Antibody mutations at an acidic site on an ArpR family protein

The chemical problem at this site was how to cover a helical surface crowded with carboxylates. The target, an ArpR family protein from Lactobacillaceae, presented Glu34, Glu37, Glu48, Asp49, Asp52 and Asp56 alongside a few nonpolar side chains. Burying such acids strips them of water, a cost that a binder must repay with salt bridges and hydrogen bonds. Nothing was measured here: all structures and outcomes came from computational prediction.

Target sequence: MKYSEMIKRVQSWAKERGLDKTDPHAQGLKIAEEMGEMFQAFLKGRKEDELDAVGDLQVTLIIYCLQRGINYEKCLANAYSVIENRKGKTVDGIFIKQEDIE

Starting antibody Fv: VH: EVQLVESGGGLVQPGGSLRLSCAASGFLFHKRFIHWVRQAPGKGLEWVASISKNYGGISYADSVKGRFTISADTSKNTAYLQMNSLRAEDTAVYYCARDSWYWDEETGTVGHVLKYWGQGTLVTVSS VL: DIQMTQSPSSLSASVGDRVTITCRASQSISNFLAWYQQKPGKAPKLLIYSASTLLSGVPSRFSGSRSGTDFTLTISSLQPEDFATYYCQQYDGLPYTFGQGTKVEIK

Backbone model:
């Protein structure tokens, strides 16, 4: 199954349950929770929990976008077009743009 | 370090009730399905019920619907099986088990296999 | 419900023998088939998932295969610690269902 098809199925699942029309504040809190659970699982060496959180983070973000009328996939495409040709180097595990060096 | 510990088994008369507990540790409890599987003495394994707190999914085997209730308390990392209107055929060792998921390339979907099991608690329904 | 028919119900074999246990599903379950080992007084232990994938830490003498709705557990060279009851289980859908079990006796 392609990623774009999975996105569409998550959106359909949410619409069937009315989640597309619920409060985005609650969904934003769920996104923050999933981010925290992902990194906590990493720090504790709990690989299965980390994989779960990566999936759940994507699902919660897709639903948030649906609630807000944001096209999730197009936002990713735009972000990639910005970084696709960006020049710079990685310092201490963090990519630093060329214009931000010295 | 995933651990599941069942408790609450014992001897009970037909028509009686018992509440089993499954205390869990070593994983994010709210993200998982917890299952109850039972084994009558000298017999095979029978799936009984499952719950996932985050997903709101509760399912029962037909043999226990209306008599058993599965629940969970996320603050205590514990699942429960309330067993009412007990019958002699409910006599079994009751195991709790937790799923793990694996991707299946043939179907392009995931399967949830029962990977972690507790040691079980014995329920005996007898006059 | 998906019926799992397991055979034989018991077998006797010597250390070093090749042992084969079969399991048949009443309908397609794709690769969603697990094999468990259970020793007396103990919980089942997962050996194989996805019909043929060995769980980490399980000895390589265990293997699983699938042909349509027929599934096979093979122990290539039986060891004394393999004396146990073996169960297949489908996890394609609820209710999860198990084969009746195969008791493997040494000697």
């Amino acid at each position: 199954m392609k990623y774009s098809e999975m996105i569409k199925r998550v959106q359909s699942w949410a619409k069937e349950r009315g989640l597309d029309k619920t409060d985005p504040h609650a969904q934003g809190l769920k996104i923050a929770e999933e981010m925290g659970e992902m990194f906590q699982a990493f720090l504790k060496g709990r690989k299965e929990d980390e994989l779960d959180a990566v999936g759940d983070l994507q699902v919660t973000l897709i639903i948030y976008c649906l609630q807000r009328g944001i096209n999730y996939e197009k936002c990713l495409a735009n972000a990639y077009s910005v970084i696709e040709n960006r020049k710079g180097k990685t310092v201490d595990g963090i990519f630093i743009k060329q214009e931000d060096i010295e | 370090e995933v651990q599941l510990v069942e408790s609450g088994g014992g001897l009970v008369q037909p028509g009686g009730s018992l509440r089993l507990s499954c205390a869990a540790s070593g994983f994010l409890f709210h993200k998982r399905f917890i299952h109850w599987v039972r084994q009558a003495p000298g017999k095979g394994l029978e799936w009984v019920a499952s719950i996932s707190k985050n997903y709101g999914g509760i399912s029962y085997a037909d043999s226990v619907k209306g008599r058993f209730t599965i629940s969970a308390d996320t603050s205590k990392n514990t699942a429960y099986l309330q067993m009412n209107s007990l019958r002699a055929e409910d006599t079994a060792v009751y195991y709790c088990a937790r799923d793990s998921w694996y991707w299946d390339e043939e179907t392009g979907t995931v399967g949830h296999v029962l990977k972690y099991w507790g040691q079980g608690t014995l329920v005996t329904v007898s006059s | 419900d998906i019926q799992m028919t397991q055979s034989p119900s018991s077998l006797s074999a010597s250390v070093g023998d090749r042992v084969t246990i079969t399991c048949r599903a009443s309908q397609s379950i794709s690769n969603f088939l697990a094999w468990y080992q259970q020793k007396p007084g103990k919980a089942p232990k997962l050996l194989i998932y996805s019909a043929s994938t060995l769980l980490s830490g399980v000895p390589s003498r265990f293997s699983g295969s699938r042909s349509g709705t027929d599934f096979t557990l093979t122990i290539s060279s039986l060891q004394p610690e393999d004396f146990a009851t073996y169960y297949c289980q489908q996890y394609d859908g609820l209710p999860y269902t198990f084969g009746q079990g195969t008791k493997v006796e040494i000697k």

Binder residues carry H: for the heavy chain or L: for the light chain, and target residues have no prefix. Numbering runs sequentially along each chain. The starting binder met the site through its heavy-chain loops, CDR-H1, CDR-H2 and CDR-H3. Each trial was built on and compared with the parent, the best design up to that point.

Trial 1. With glutamate in place of H:Lys31 and arginine in place of H:Ser100, predicted binding deteriorated sharply. H:Lys31 in CDR-H1 had formed salt bridges with Glu34, Glu37 and Asp56, and H:Ser100 in CDR-H3 had hydrogen-bonded to Glu48. The variant could not be placed reliably on the target. An acid among these acids would probably be repelled, though the bulky arginine may also have contributed.

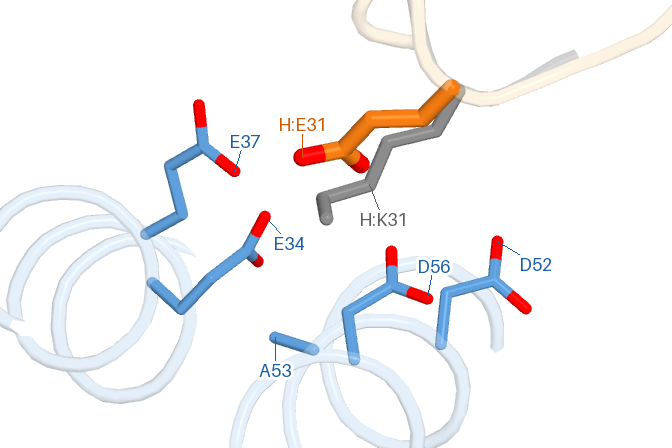
Glutamate in place of H:Lys31, overlaid on the parent's pose near Glu34, Glu37 and Asp56, with the old side chain gray, the new one orange and target residues blue. Each close-up shows one of several predicted models, with close polar atoms joined by dashes; the text counts only contacts that most of the models share.

Trial 2. Carrying phenylalanine in place of H:Leu28 and lysine in place of H:Arg32, the binder was predicted to bind better than the parent. The phenylalanine kept leucine's packing against Glu37 and Asp49 and its backbone hydrogen bond to Asp49, while also reaching Gln40. Arginine had paired with Asp52; lysine bridged both Asp49 and Asp52. H:Lys31 also settled against Asp52, and H:Tyr116 gained a hydrogen bond to Glu48. A broader ring and a better-placed charge could each have helped. This variant became the parent.

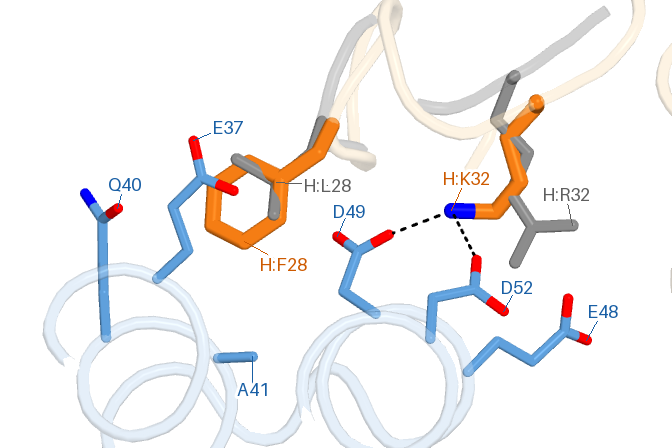
Phenylalanine in place of H:Leu28 and lysine in place of H:Arg32, with Glu37, Gln40, Asp49 and Asp52.

Trial 3. Compared with the parent, the binder with glutamate in place of H:Lys32 and arginine in place of H:Tyr116 showed a large predicted loss of affinity. No dependable complex emerged. The mutations removed the lysine bridging Asp49 and Asp52 and the CDR-H3 hydroxyl bonded to Glu48. Charge reversal beside the aspartates was a likely cause, and a cation added elsewhere did not rescue it.

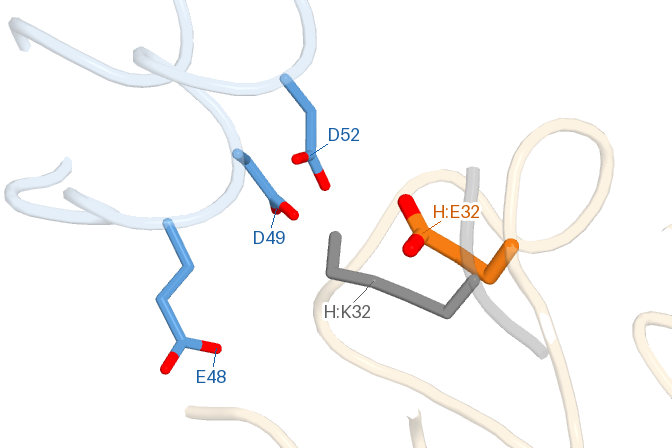
Glutamate in place of H:Lys32, with Glu48, Asp49 and Asp52.

Trial 4. With asparagine in place of H:Phe27 and phenylalanine in place of H:Tyr55, the target was expected to be held far more weakly. The binding geometry became uncertain. In the parent, H:Phe27 only grazed Arg46 and Asp49, and H:Tyr55 in CDR-H2 had slipped from its original hydrogen bond with Asp56 to a light touch. Such small contacts did not explain the loss; H:Phe27 may instead have supported the shape of CDR-H1.

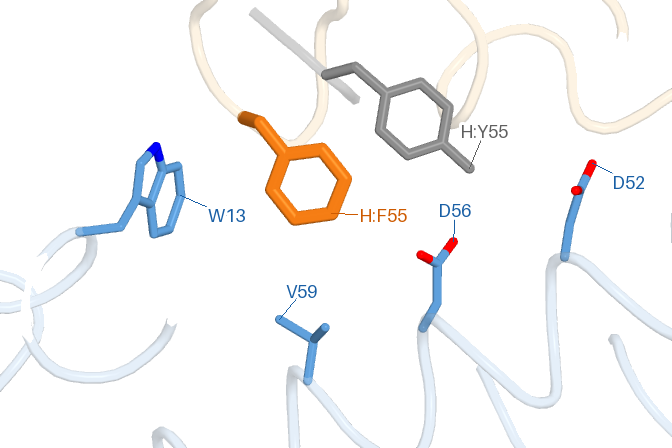
Phenylalanine in place of H:Tyr55, with Trp13, Asp56 and Val59.

Trial 5. Modelling tyrosine in place of H:Phe27, leucine in place of H:Phe28 and leucine in place of H:Tyr116 suggested much poorer binding. No credible arrangement of the complex was found. The variant gave up the ring lying against Glu37, Gln40 and Asp49, and the hydroxyl bonded to Glu48. Since the starting design had accommodated H:Leu28, that reversion alone seemed an unlikely explanation.

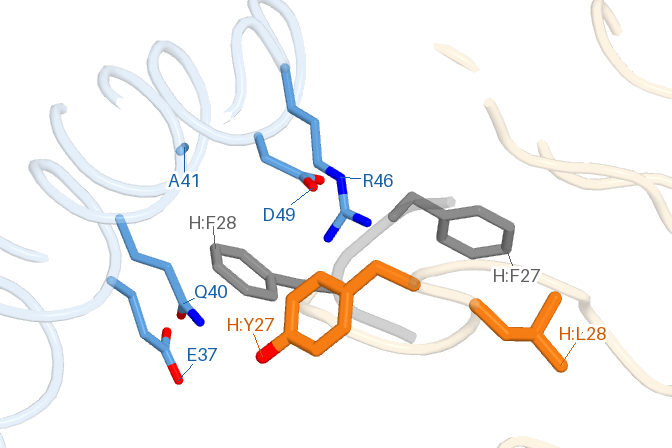
Leucine in place of H:Phe28 and tyrosine in place of H:Phe27, overlaid on the parent's pose near Glu37, Gln40, Arg46 and Asp49.

Trial 6. Threonine in place of H:Phe28, leucine in place of H:Tyr55 and phenylalanine in place of H:Tyr116 left the predicted hold on the target looser. Threonine kept the backbone bond to Asp49 and added another hydrogen bond there, but lost the ring's packing. H:Leu55 fell out of contact, and H:Phe116, lacking a hydroxyl, merely brushed Glu48. H:His30 also lost its hydrogen bond to Glu37, and H:Lys31 its packing on Asp52 and Ala53. The new polar contact apparently could not cover these losses.

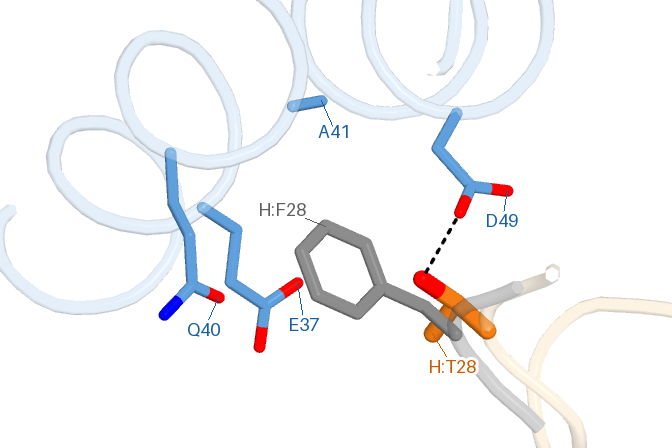
Threonine in place of H:Phe28, with Glu37, Gln40, Ala41 and Asp49.

Trial 7. For the variant with lysine in place of H:Ser52 and arginine in place of H:His112, predicted binding improved. Neither position, in CDR-H2 and CDR-H3 respectively, made a lasting target contact before or after. Elsewhere, H:Phe28 gained packing on Ala41 and H:Tyr55 on Trp13. Added positive charge may have attracted the acidic surface from a distance, or the loops may have shifted. Both mutations were carried forward.

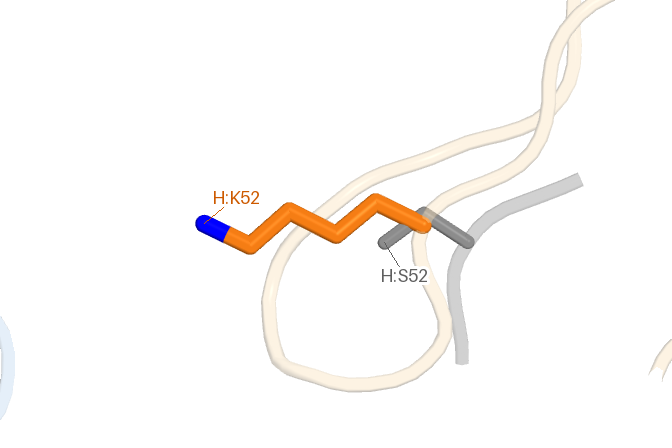
Lysine in place of H:Ser52, with no target residue near enough to draw.

Trial 8. Carrying glutamine in place of both H:Gly26 and H:Phe27, the binder was predicted to bind far worse than the parent. H:Gln26 turned a slight contact with Arg46 into a hydrogen bond, while H:Gln27 lost touch with the target. The neighboring H:Phe28 no longer packed on Glu37, Gln40 or Ala41. Replacing a flexible glycine and an aromatic side chain probably disturbed the loop that presented this ring.

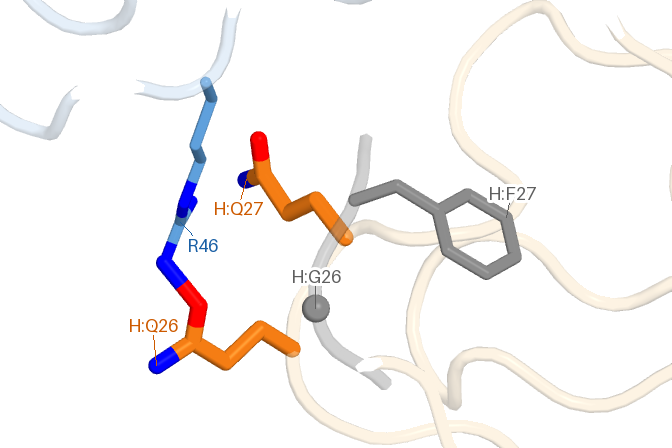
Glutamine in place of H:Gly26 and H:Phe27 near Arg46, with the parent overlaid on the variant's pose.

Trial 9. Relative to the parent, the binder with alanine in place of H:Arg98 and asparagine in place of both H:Thr107 and H:Gly108 showed a predicted loss of affinity. Alanine abolished a salt bridge from CDR-H3 to Glu48. H:Lys32 switched from Asp49 to Glu48, and H:Tyr116 packed against Glu48, seemingly an incomplete repair. H:Asn107 lost threonine's faint contact with Met1, and H:Asn108 lost glycine's backbone hydrogen bond to it.

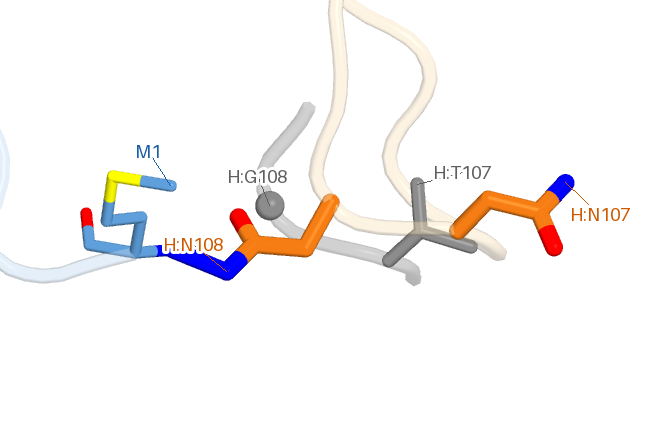
Asparagine in place of H:Thr107 and H:Gly108, with Met1.

Trial 10. With histidine in place of H:Gly26, lysine in place of H:Phe27 and alanine in place of H:Ser100, the target was expected to be held much more weakly. Histidine packed against Arg46, but lysine only skimmed Asp49, and alanine could not keep serine's hydrogen bond to Glu48. H:Phe28 lost its packing on Gln40 and Ala41 and its backbone bond to Asp49. As in trial 8, a gain at Arg46 came with an apparent displacement of CDR-H1.

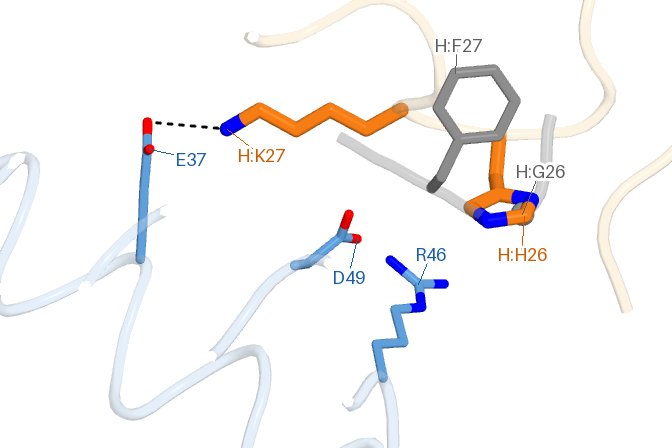
Lysine in place of H:Phe27 and histidine in place of H:Gly26, with Glu37, Arg46 and Asp49.

Trial 11. Modelling tyrosine in place of both H:Ser100 and H:Trp101, with phenylalanine in place of H:Tyr116, suggested far poorer binding. The variant had no well-defined position on the target. The indole of H:Trp101 had packed on Leu51 while hydrogen-bonding to Asp52, a combination that tyrosine might not reproduce. The other mutations removed the hydroxyls that had bonded to Glu48, and H:Tyr100 may have crowded the loop.

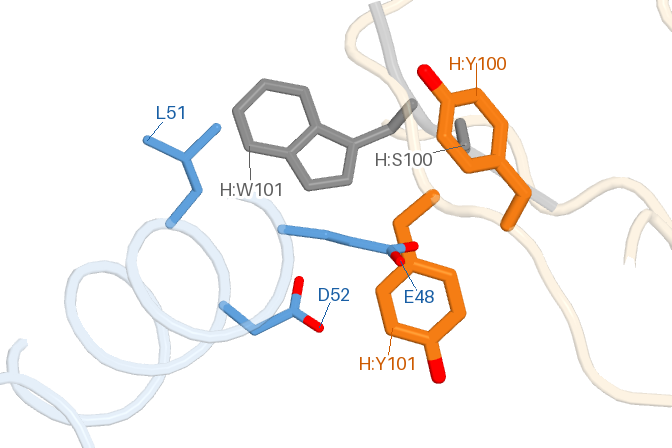
Tyrosine in place of H:Trp101 and H:Ser100, with Glu48, Leu51 and Asp52.

Trial 12. Tryptophan in place of H:Phe27 and glycine in place of H:Thr107 left the predicted hold much looser. The larger ring packed on Gln40 and Arg46, while glycine gave up a marginal contact with Met1. However, H:Phe28 lost Gln40 and its backbone bond to Asp49, and H:Lys31 stopped packing on Asp52. Tryptophan seemed to win its contacts at the expense of its neighbors.

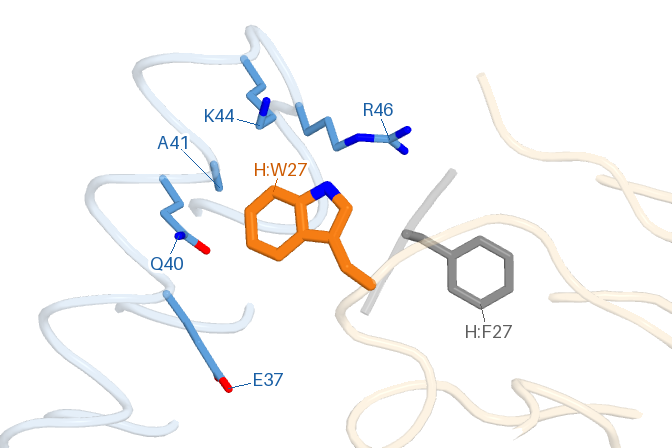
Tryptophan in place of H:Phe27 near Gln40 and Arg46, with the parent overlaid on the variant's pose.

Trial 13. With alanine in place of H:Gly57, glycine in place of H:Ser100 and isoleucine in place of H:Val113, predicted binding improved. H:57 and H:113 stayed clear of the target, and glycine gave up the hydrogen bond to Glu48. Packing between H:Phe28 and Ala41 also lapsed, as did the bond from H:Gly108 to Met1. In exchange, H:Asn54 and H:Tyr55 both hydrogen-bonded to Asp56, and the tyrosine packed against it. The mutations may have reseated CDR-H2, though none could be credited individually. This variant became the parent.

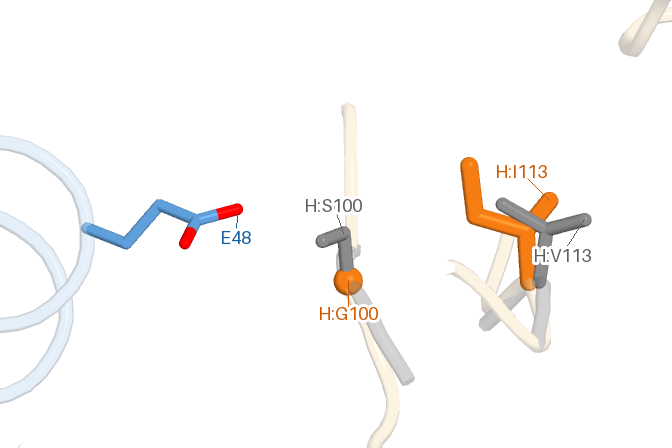
Glycine in place of H:Ser100 and isoleucine in place of H:Val113, with Glu48.

Trial 14. Carrying aspartate in place of H:Glu105 and asparagine in place of L:Ser30, the binder was predicted to bind about as well as the parent. Neither position, in CDR-H3 and CDR-L1 respectively, engaged the target before or after. Both mutations preserved charge and polarity, which probably explained the indifference. The parent was retained.

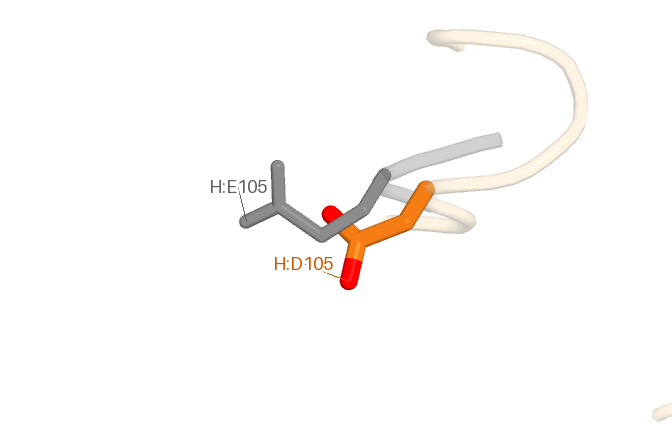
Aspartate in place of H:Glu105, with no target residue within drawing range.

Trial 15. Against the parent, the binder with tyrosine in place of H:Gly26, asparagine in place of H:Phe28 and lysine in place of H:Gly100 showed a large predicted loss of affinity. Tyrosine made no stable contact, and asparagine only grazed Glu37 and Asp49. Lysine formed no salt bridge with nearby Glu48. H:Phe27 moved against Arg46, but H:His30 lost its bond to Glu37, and H:Lys31 its packing on Glu37 and Asp52. CDR-H1 appeared to have come unseated.

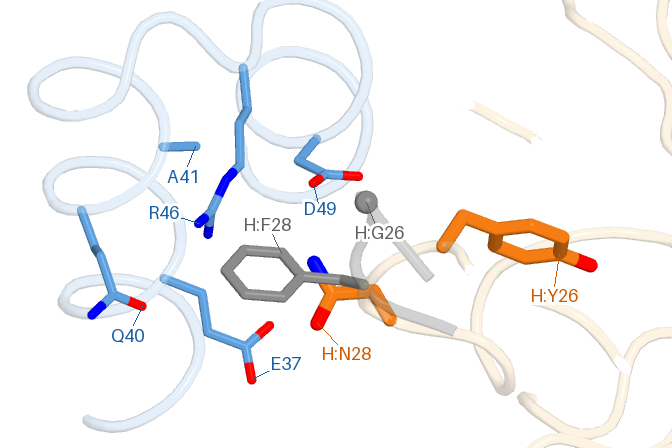
Asparagine in place of H:Phe28 and tyrosine in place of H:Gly26, with Glu37, Gln40, Arg46 and Asp49.

Trial 16. With arginine in place of H:Lys31, isoleucine in place of H:Leu114 and glycine in place of H:Lys115, the target was expected to be held far more weakly. No reliable complex was obtained. Arginine kept the charge, but its broad guanidinium may have fitted poorly among Glu34, Glu37 and Asp56. Glycine removed a CDR-H3 salt bridge to Glu48, an equally plausible cause. H:Leu114 had not contacted the target.

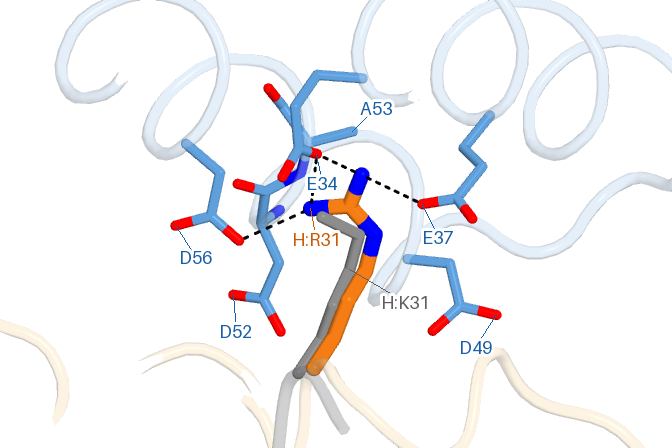
Arginine in place of H:Lys31, with Glu34, Glu37, Asp52 and Asp56.

Trial 17. Modelling glutamine in place of L:Leu55 and leucine in place of L:Asp92 suggested essentially unchanged binding. These CDR-L2 and CDR-L3 positions remained out of contact with the target. Removing an acid here brought no evident benefit, so overall charge alone seemed a poor guide. The parent was retained.

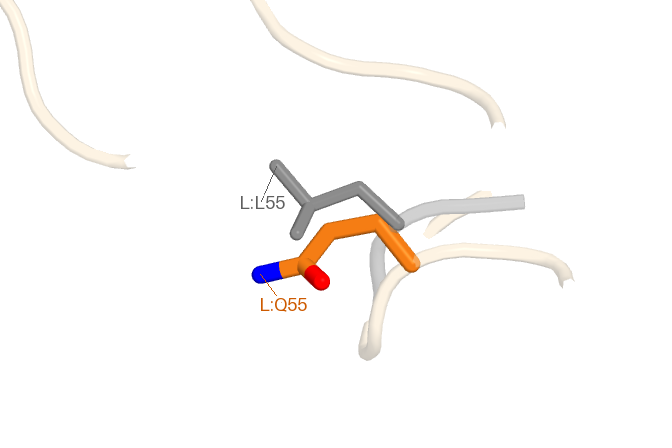
Glutamine in place of L:Leu55, with no target residue close enough to show.

The best design was that of trial 13, which had accumulated H:Phe28, H:Lys32, H:Lys52, H:Ala57, H:Gly100, H:Arg112 and H:Ile113. It was predicted to bind far better than the starting antibody, although confidence in its modelled interface was only moderate.

Final antibody Fv: VH: EVQLVESGGGLVQPGGSLRLSCAASGFFFHKKFIHWVRQAPGKGLEWVASIKKNYGAISYADSVKGRFTISADTSKNTAYLQMNSLRAEDTAVYYCARDGWYWDEETGTVGRILKYWGQGTLVTVSS VL: DIQMTQSPSSLSASVGDRVTITCRASQSISNFLAWYQQKPGKAPKLLIYSASTLLSGVPSRFSGSRSGTDFTLTISSLQPEDFATYYCQQYDGLPYTFGQGTKVEIK

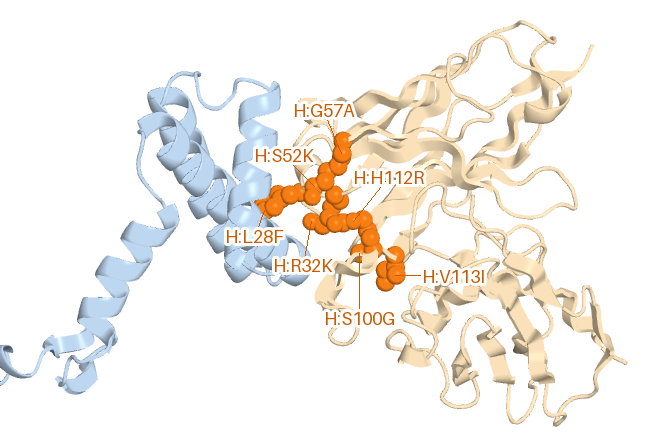
The final complex, with the target pale blue, the binder pale orange and side chains that differ from the start as orange spheres.

Because mutations were always combined, preferences at single positions remained inferences. The predictions favored cations placed directly against the target's acids: H:Lys31 at Glu34, Glu37 and Asp56, H:Lys32 at Asp49 and Asp52, and H:Arg98 and H:Lys115 at Glu48. Around these they favored aromatic packing, with H:Phe28 on Glu37, Gln40 and Asp49, H:Tyr55 on Trp13, Asp56 and Val59, and H:Trp101 on Leu51. Hydrogen bonds completed the interface, from H:His30 to Glu37, the H:Phe28 backbone to Asp49, H:Trp101 to Asp52, and H:Asn54 and H:Tyr55 to Asp56.

The predictions disfavored acids at H:31 or H:32, loss of the cations facing Glu48, smaller side chains at H:28 and bulky ones at H:100. They also favored leaving H:Gly26 and H:Phe27 intact: every variant that altered either was predicted to bind far worse, even when it gained a contact with Arg46.